Antibody Fv variants against ribonuclease VapC

The target is ribonuclease VapC from Actinomycetes: MTTTSIPVAIGDTSGLIAFFNADDKHHAAARATIASIGHLVVSPCILAELDYLLATRKGPHVSNPILGYIASRVASGRWEVPGIGPMLPAVHAVLQDYPGIGLADATNVVLAREFRTNAIVTLDWKHFRMIRPLTPHEAFHMLPGD

The starting Fv, numbered sequentially along each chain: VH: QVQLQQSGAELVRPGTSVKISCKASGYTFKKFLTGWVKQRPGHGLEWIGDILPANGETNYNEKFKGKATLTADTSSSTAYMQLSSLTSEDSAVYFCATFMFRSEYWGQGTTLTVSS VL: DIQMTQSSSSFSVSLGDRTTITCKASEDIILKLAWFQQKPGNAPRLLISGASILQTGVPSRFSGSGSGKDYTLSITSLQTEDVATYYCQQDLGQSTTFGGGTKLEIK

Computed backbone of the complex, before any changes:
Amino acid sequence: MTTTSIPVAIGDTSGLIAFFNADDKHHAAARATIASIGHLVVSPCILAELDYLLATRKGPHVSNPILGYIASRVASGRWEVPGIGPMLPAVHAVLQDYPGIGLADATNVVLAREFRTNAIVTLDWKHFRMIRPLTPHEAFHMLPGD
Amino acid sequence: QVQLQQSGAELVRPGTSVKISCKASGYTFKKFLTGWVKQRPGHGLEWIGDILPANGETNYNEKFKGKATLTADTSSSTAYMQLSSLTSEDSAVYFCATFMFRSEYWGQGTTLTVSS
Amino acid sequence: DIQMTQSSSSFSVSLGDRTTITCKASEDIILKLAWFQQKPGNAPRLLISGASILQTGVPSRFSGSGSGKDYTLSITSLQTEDVATYYCQQDLGQSTTFGGGTKLEIK
């Protein structure tokens, strides 16, 4: 068994949807992936997207308990939702280099630098294939299944 | 003004190969995927694969592995698709496209006719 | 691979009417859905990305909606220039697939 612990990763919307939605094809892989991560960083942009998608698709009876779960993970230190205000100049620079990737993706790129990781929990592989990390890494490490 | 200019129509015999070009302008060619799509009459659109020119990394639809080979030349901002062992099933219009974030631009199409 | 199904292959509709075209994915594609318009002899034209984001230069009578597996393209106040074939496309993961197309005709 070659299970590798990843100290820090950035959570993206599609990866978190897979983690929370038991009907998702990638649910089991997302659960195993996040279980192997020491510290998961989730931007406020991702929280807003996640809540919108879950409330729209499944209703607040699903989305509200998921926020409760995330809050408990943050309280225990296993997950983190950082403030992004001081990093907005860097986020803007990423959007200039990659017009149209959107605020949430650009914020994740900057957070990867701030937390010194190339690991992103995402199923949006085409986007992150095209984006060069701000760290010295050659490419992002997309989980699960990169 | 993003533009993708494809090479002209091809009439070829079965069993041969053909190489279709797609010259890019108006954007940073190496930063974005160039994809290829097949369209036969009455069959809609079929994704063949894509390439990231910066590093040459390719991704193929399983149906086209062994049939299509994608390459890119960053110095000329040109992507290429080679189709091998041609049969009548390969007669189609082939498009290149660049997949940018939230936008997408297409070449004009290249008609390939495989005929004895 | 994620299969994309457009259950109607063609519609005949009247000018000025509202028309909807549906697309169903075999699995949740998390809004990674695009709509294309194609007229004979032309390349496809991107109308909508991200399920609902209207592209520059596309008339506001076009709109997209949906989530999960079920997505809809709506055209209000149909015009003659809207006669075309419409394709949905999923763009989640490494592969990309298109629906079979829906041809829209004027009565």

All structures and binding outcomes here come from computed models of the complex, and none is measured.

1. Assuming the binder acquires heavy-chain F101G, the complex is predicted to be far less stable. In the starting design, this CDR-H3 phenylalanine lies against the target's Tyr98, Gly100, Ile101, His127, Met130 and Ile131, a largely nonpolar patch well suited to an aromatic ring. With glycine, no reliable binding pose emerges. The likely reason is that removing the side chain leaves the patch uncovered, and a floppier loop may add to the cost.

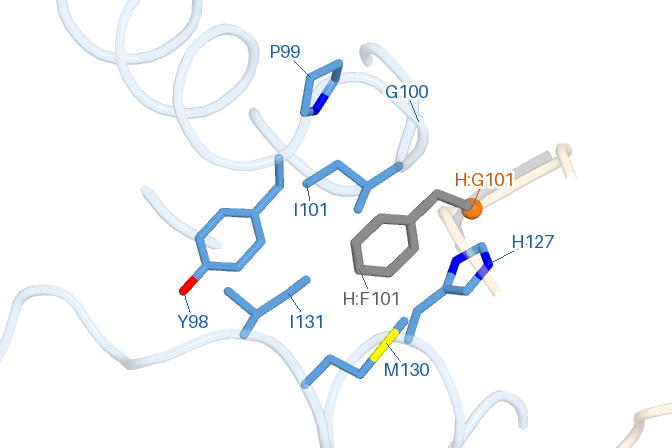
Heavy-chain F101G near target Tyr98, Ile101, His127 and Met130, with the old side chain gray, the new residue orange and the target's residues blue. In every panel, a dashed line is a polar contact in that particular model; the text goes by what most predictions agree on, which may be fewer bonds.

2. Predicted binding after heavy-chain L33F + L52K + F101L is far weaker. In the parent, Leu33 in CDR-H1 rests on the target's Lys126 and Met130, while Leu52 in CDR-H2 only grazes Arg129 and Met130. The variant cannot be placed with confidence, so there are no new contacts to inspect. Phe33 could crowd its neighbors, Lys52 puts a positive charge near the target's Arg129, and Leu101 lacks the flat ring. Any of these could contribute.

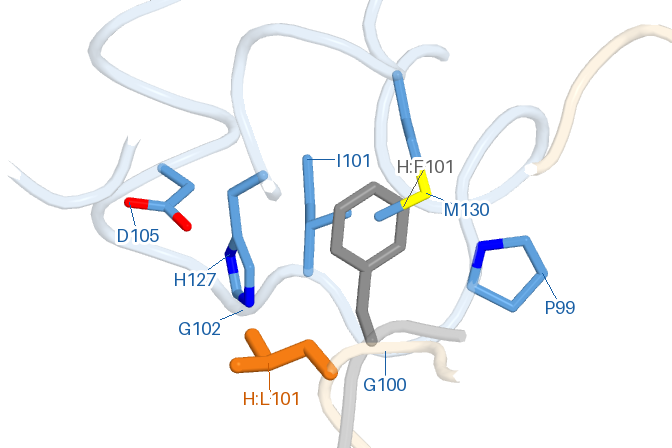
Heavy-chain F101L, laid onto the parent's pose, near target Gly100, Ile101, His127 and Met130.

3. If the binder takes on heavy-chain F101Y, its modelled engagement with the target is severely impaired. Tyrosine keeps the ring and adds only a hydroxyl, yet the model again finds no dependable pose. Aromatic character alone is apparently not enough. The site may lack room for the hydroxyl, or bury it without a hydrogen-bonding partner.

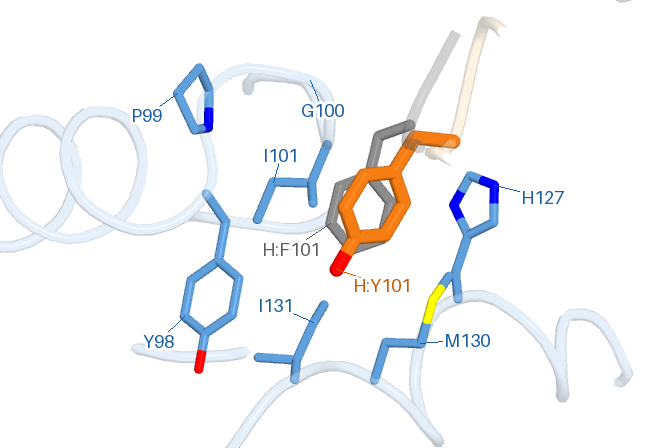
Heavy-chain F101Y near target Tyr98, Ile101, His127, Met130 and Ile131.

4. For heavy-chain E57D + F99E + light-chain Q94D, the computed verdict is stabilizing, and this variant becomes the parent. Heavy-chain Asp57 in CDR-H2 keeps the glutamate's salt bridge to target Arg129 and adds a backbone hydrogen bond with it. In CDR-H3, Phe99 only brushed target Met130, whereas Glu99 forms a salt bridge with target Lys126. Light-chain Asp94 in CDR-L3 sits against target Trp125, as the glutamine did. Elsewhere, heavy-chain Leu52 settles onto target Met130, and light-chain Asp91 gives up its own salt bridge to Lys126. Well-placed acids plausibly suit this basic stretch of the target, but no single edit can be credited.

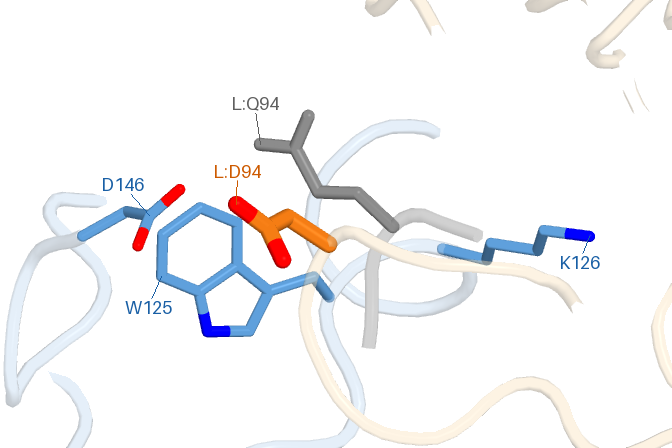
Light-chain Q94D beside target Trp125, Lys126 and Asp146.

5. With heavy-chain F101V + light-chain G93V + T96Q, the complex is expected to be much less stable. In the parent's CDR-L3, Gly93 makes a backbone-to-backbone hydrogen bond with target Leu123, and Thr96 hydrogen-bonds to target Lys126. The variant has no trustworthy pose. Valine is probably too short to cover the patch under heavy-chain Phe101, which makes that edit the main suspect, though the light-chain edits may matter too.

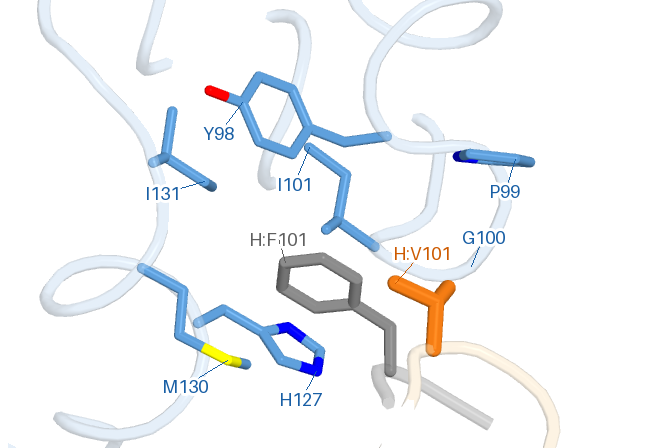
Heavy-chain F101V near target Tyr98, Ile101, His127 and Met130.

6. Binding after heavy-chain F101G, now made in the updated parent, is predicted to be far weaker. Once more the ring's contacts are removed and the model cannot settle on a pose. The acidic edits carried forward from variant 4 evidently do not make up for this nonpolar anchor.

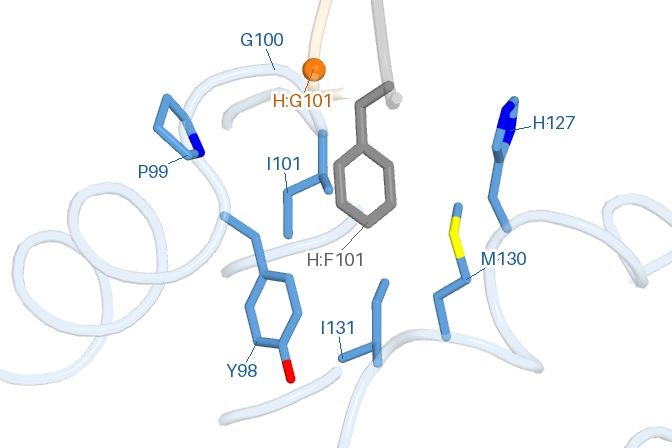
Heavy-chain F101G near target Tyr98, Gly100, Ile101, His127, Met130 and Ile131.

7. Should the binder take on heavy-chain D57Y, its predicted engagement is impaired. Asp57 holds target Arg129 through a salt bridge and a backbone hydrogen bond, while tyrosine makes only glancing contact. A ring can in principle stack on arginine, but here it does not replace the charge pair. Both glutamate and aspartate form the bridge, which suggests that this position wants an acid.

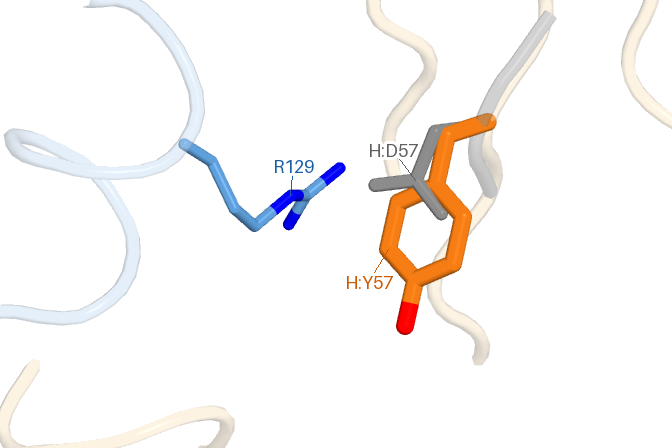
Heavy-chain D57Y beside target Arg129.

8. The modelled effect of heavy-chain L52F + light-chain L92F + D94E is destabilizing. Heavy-chain Phe52 still lies on target Met130, and light-chain Glu94 on target Trp125. Light-chain Phe92 in CDR-L3 keeps the leucine's contact with target Leu123 and also reaches Ser14. The one visible loss is a hydrogen bond from light-chain Asp28 to target Asn21. The larger side chains may nudge the loops out of place, but the contacts explain this result only in part.

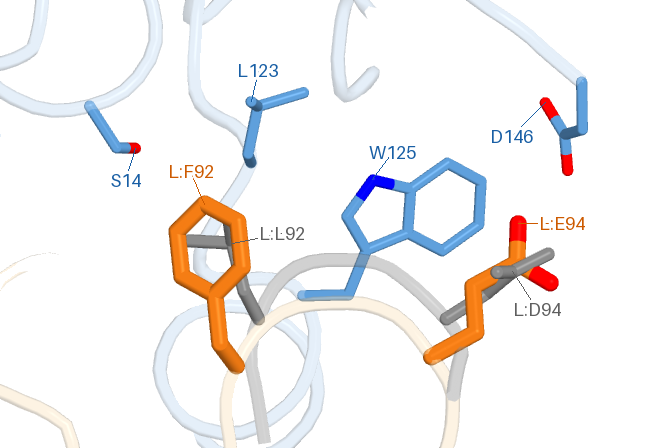
Light-chain L92F + D94E near target Ser14, Leu123, Trp125 and Asp146.

9. Given heavy-chain F101G + R102Y + light-chain K32V, the complex is computed to be far less stable. In the parent, heavy-chain Arg102 in CDR-H3 touches target Gly100 and hydrogen-bonds to its backbone, and light-chain Lys32 in CDR-L1 forms a salt bridge with target Asp124. Valine cannot supply that charge, and no credible pose is found. Since F101G has the same effect alone, this tells us little about the other two edits.

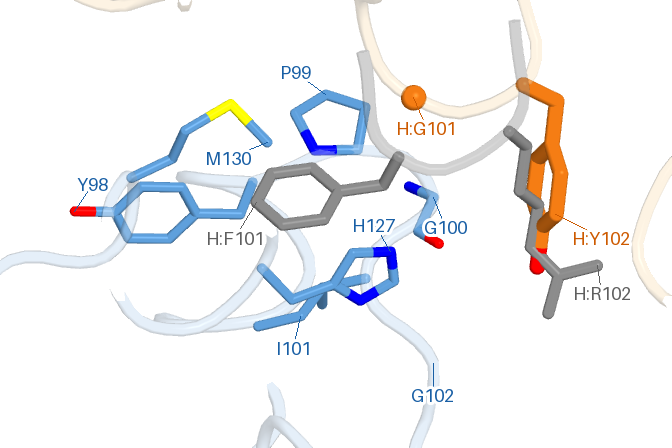
Heavy-chain F101G + R102Y, laid onto the parent's pose, near target Tyr98, Gly100, His127 and Met130.

10. Predicted binding after heavy-chain R102Y + light-chain K32R + G93W is about the same, and the parent stays. Heavy-chain Tyr102 leaves target Gly100 and leans on His127. Light-chain Arg32 keeps the salt bridge to target Asp124, and also touches and hydrogen-bonds to His127. Light-chain Trp93 spreads over target His26, Leu123 and Trp125, hydrogen-bonds to His26, and extends the backbone pairing from Leu123 to Trp125 and Lys126. The extra contacts bring no net gain, perhaps because losing Arg102's hydrogen bond or accommodating the bulk offsets them.

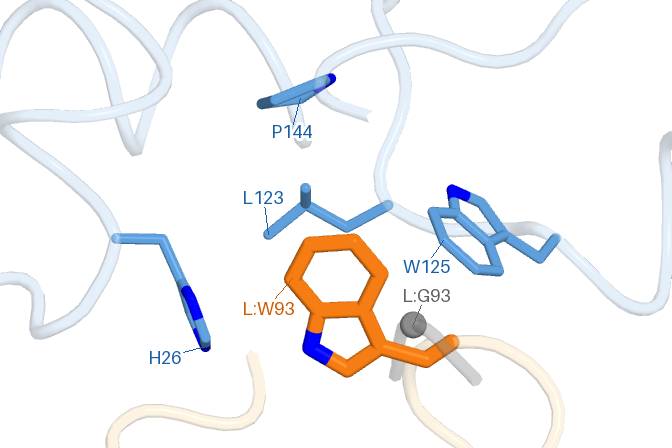
Light-chain G93W near target His26, Leu123 and Trp125.

11. If light-chain L31K is introduced, engagement with the target is expected to suffer. Leu31 in CDR-L1 rests against Leu53 on a target helix, a simple hydrophobic pairing. Lysine finds no lasting contact, probably because its charged tip prefers water, and the target's nearby Arg57 may repel it as well. Light-chain Asp91 regains its salt bridge to target Lys126, but that does not compensate.

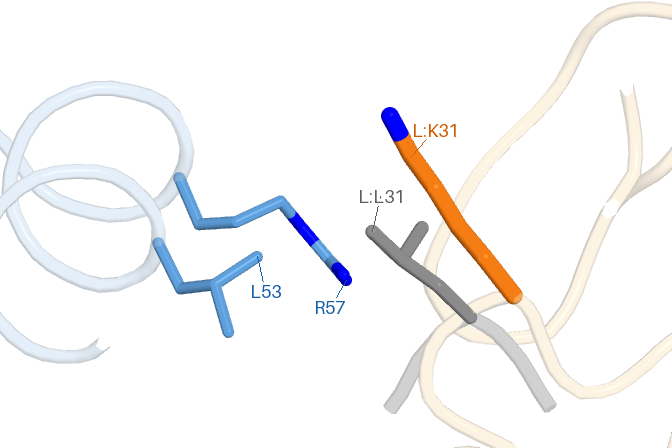
Light-chain L31K near target Leu53 and Arg57.

12. For light-chain L92A, the predicted verdict is destabilizing. Leucine sits against target Leu123, which alanine hardly reaches. The losses spread along the light chain: Gly93 loses its backbone hydrogen bond to target Leu123, Ile30 its contact with target Ser14, and Asp28 its hydrogen bond to target Asn21. The Asp91 bridge to target Lys126 returns, again without rescuing the variant. Leu92 seems to help seat both CDR-L1 and CDR-L3.

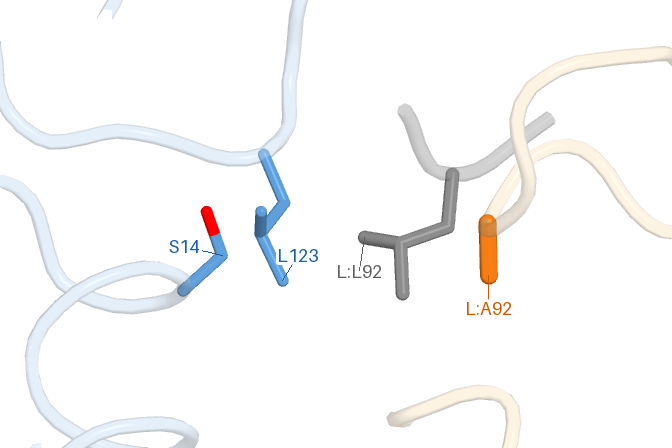
Light-chain L92A near target Ser14 and Leu123.

13. Assuming the binder acquires heavy-chain A54R, the complex is predicted to be more stable, and this variant becomes the parent. Ala54 in CDR-H2 has no consistent contact with the target. Arginine is long enough to form a salt bridge with target Glu138 and to hydrogen-bond to the backbones of Met130 and Glu138. It also lies against target Arg132, where the like charges are apparently outweighed by the new bonds. As the only edit, it can take the credit.

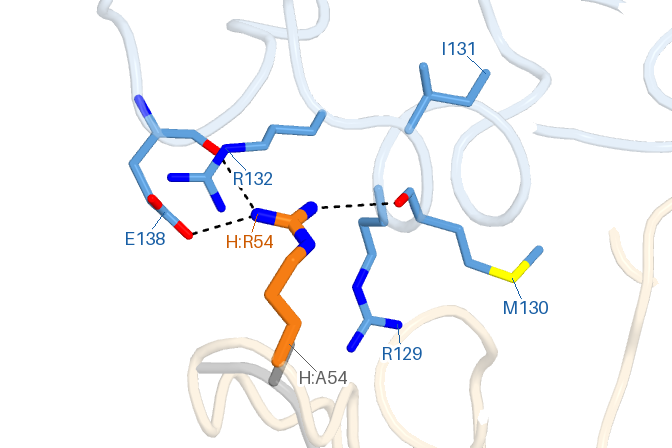
Heavy-chain A54R near target Met130, Arg132 and Glu138.

14. Modelled binding after heavy-chain L52I + N59G + light-chain L92I is essentially unchanged, so the parent is kept. Heavy-chain Ile52 stays on target Met130 and adds contact with Arg129. Gly59 in CDR-H2, like the asparagine before it, only skims Arg129. Light-chain Ile92 preserves the contact with target Leu123. Heavy-chain Asp50 and light-chain Asp91 gain salt bridges to target Lys126, with no clear benefit. Swapping leucine for isoleucine keeps size and hydrophobicity, which probably explains the tolerance.

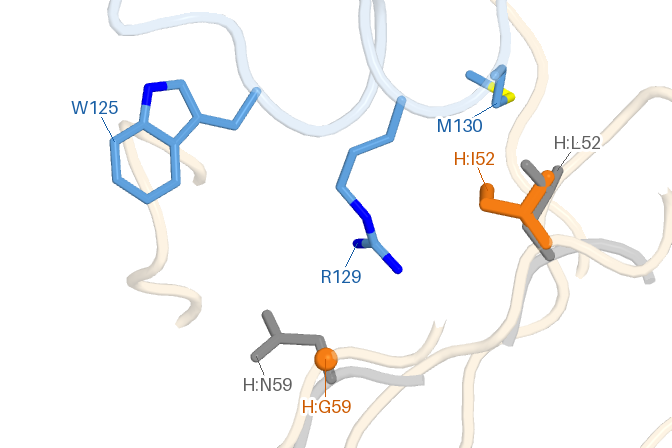
Heavy-chain L52I + N59G near target Trp125, Arg129 and Met130.

The best design overall is variant 13, carrying heavy-chain A54R + E57D + F99E + light-chain Q94D. Its predicted binding is far better than that of the starting Fv, although confidence in the modelled interface is only moderate.

Its sequence: VH: QVQLQQSGAELVRPGTSVKISCKASGYTFKKFLTGWVKQRPGHGLEWIGDILPRNGDTNYNEKFKGKATLTADTSSSTAYMQLSSLTSEDSAVYFCATEMFRSEYWGQGTTLTVSS VL: DIQMTQSSSSFSVSLGDRTTITCKASEDIILKLAWFQQKPGNAPRLLISGASILQTGVPSRFSGSGSGKDYTLSITSLQTEDVATYYCQQDLGDSTTFGGGTKLEIK

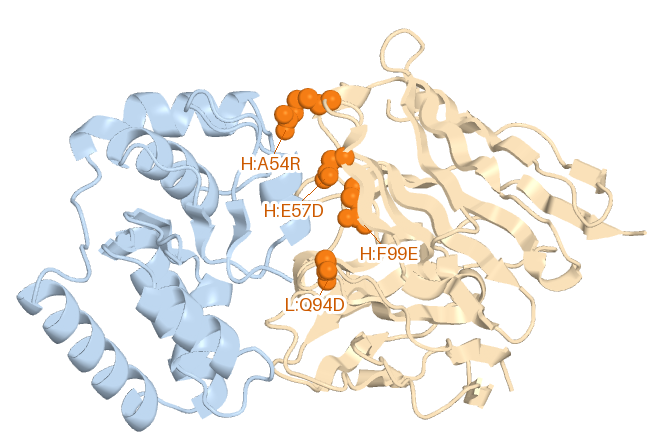
The final complex, with the target pale blue, the binder pale orange and the side chains that differ from the start as orange spheres.

The predictions favor, above all, phenylalanine at heavy-chain 101, on the target patch around Tyr98, Ile101, His127 and Met130. Every variant that replaces it loses a reliable pose, even with tyrosine. Around that anchor, they favor an acid at heavy-chain 57 for target Arg129 and arginine at heavy-chain 54 for target Glu138 and the nearby backbone. Heavy-chain Glu99, facing target Lys126, and light-chain Asp94, on target Trp125, are supported only as part of a combined change.

On the light chain, the models prefer leucine at 31 for target Leu53, and leucine or isoleucine at 92 for target Leu123. Lysine and arginine at 32 both pair with target Asp124. They argue against lysine at light-chain 31, shrinking light-chain 92 to alanine, and trading the acid at heavy-chain 57 for tyrosine. Extra bulk deserves caution too, since the variants with new aromatic contacts on CDR-L3 show no gain in predicted binding.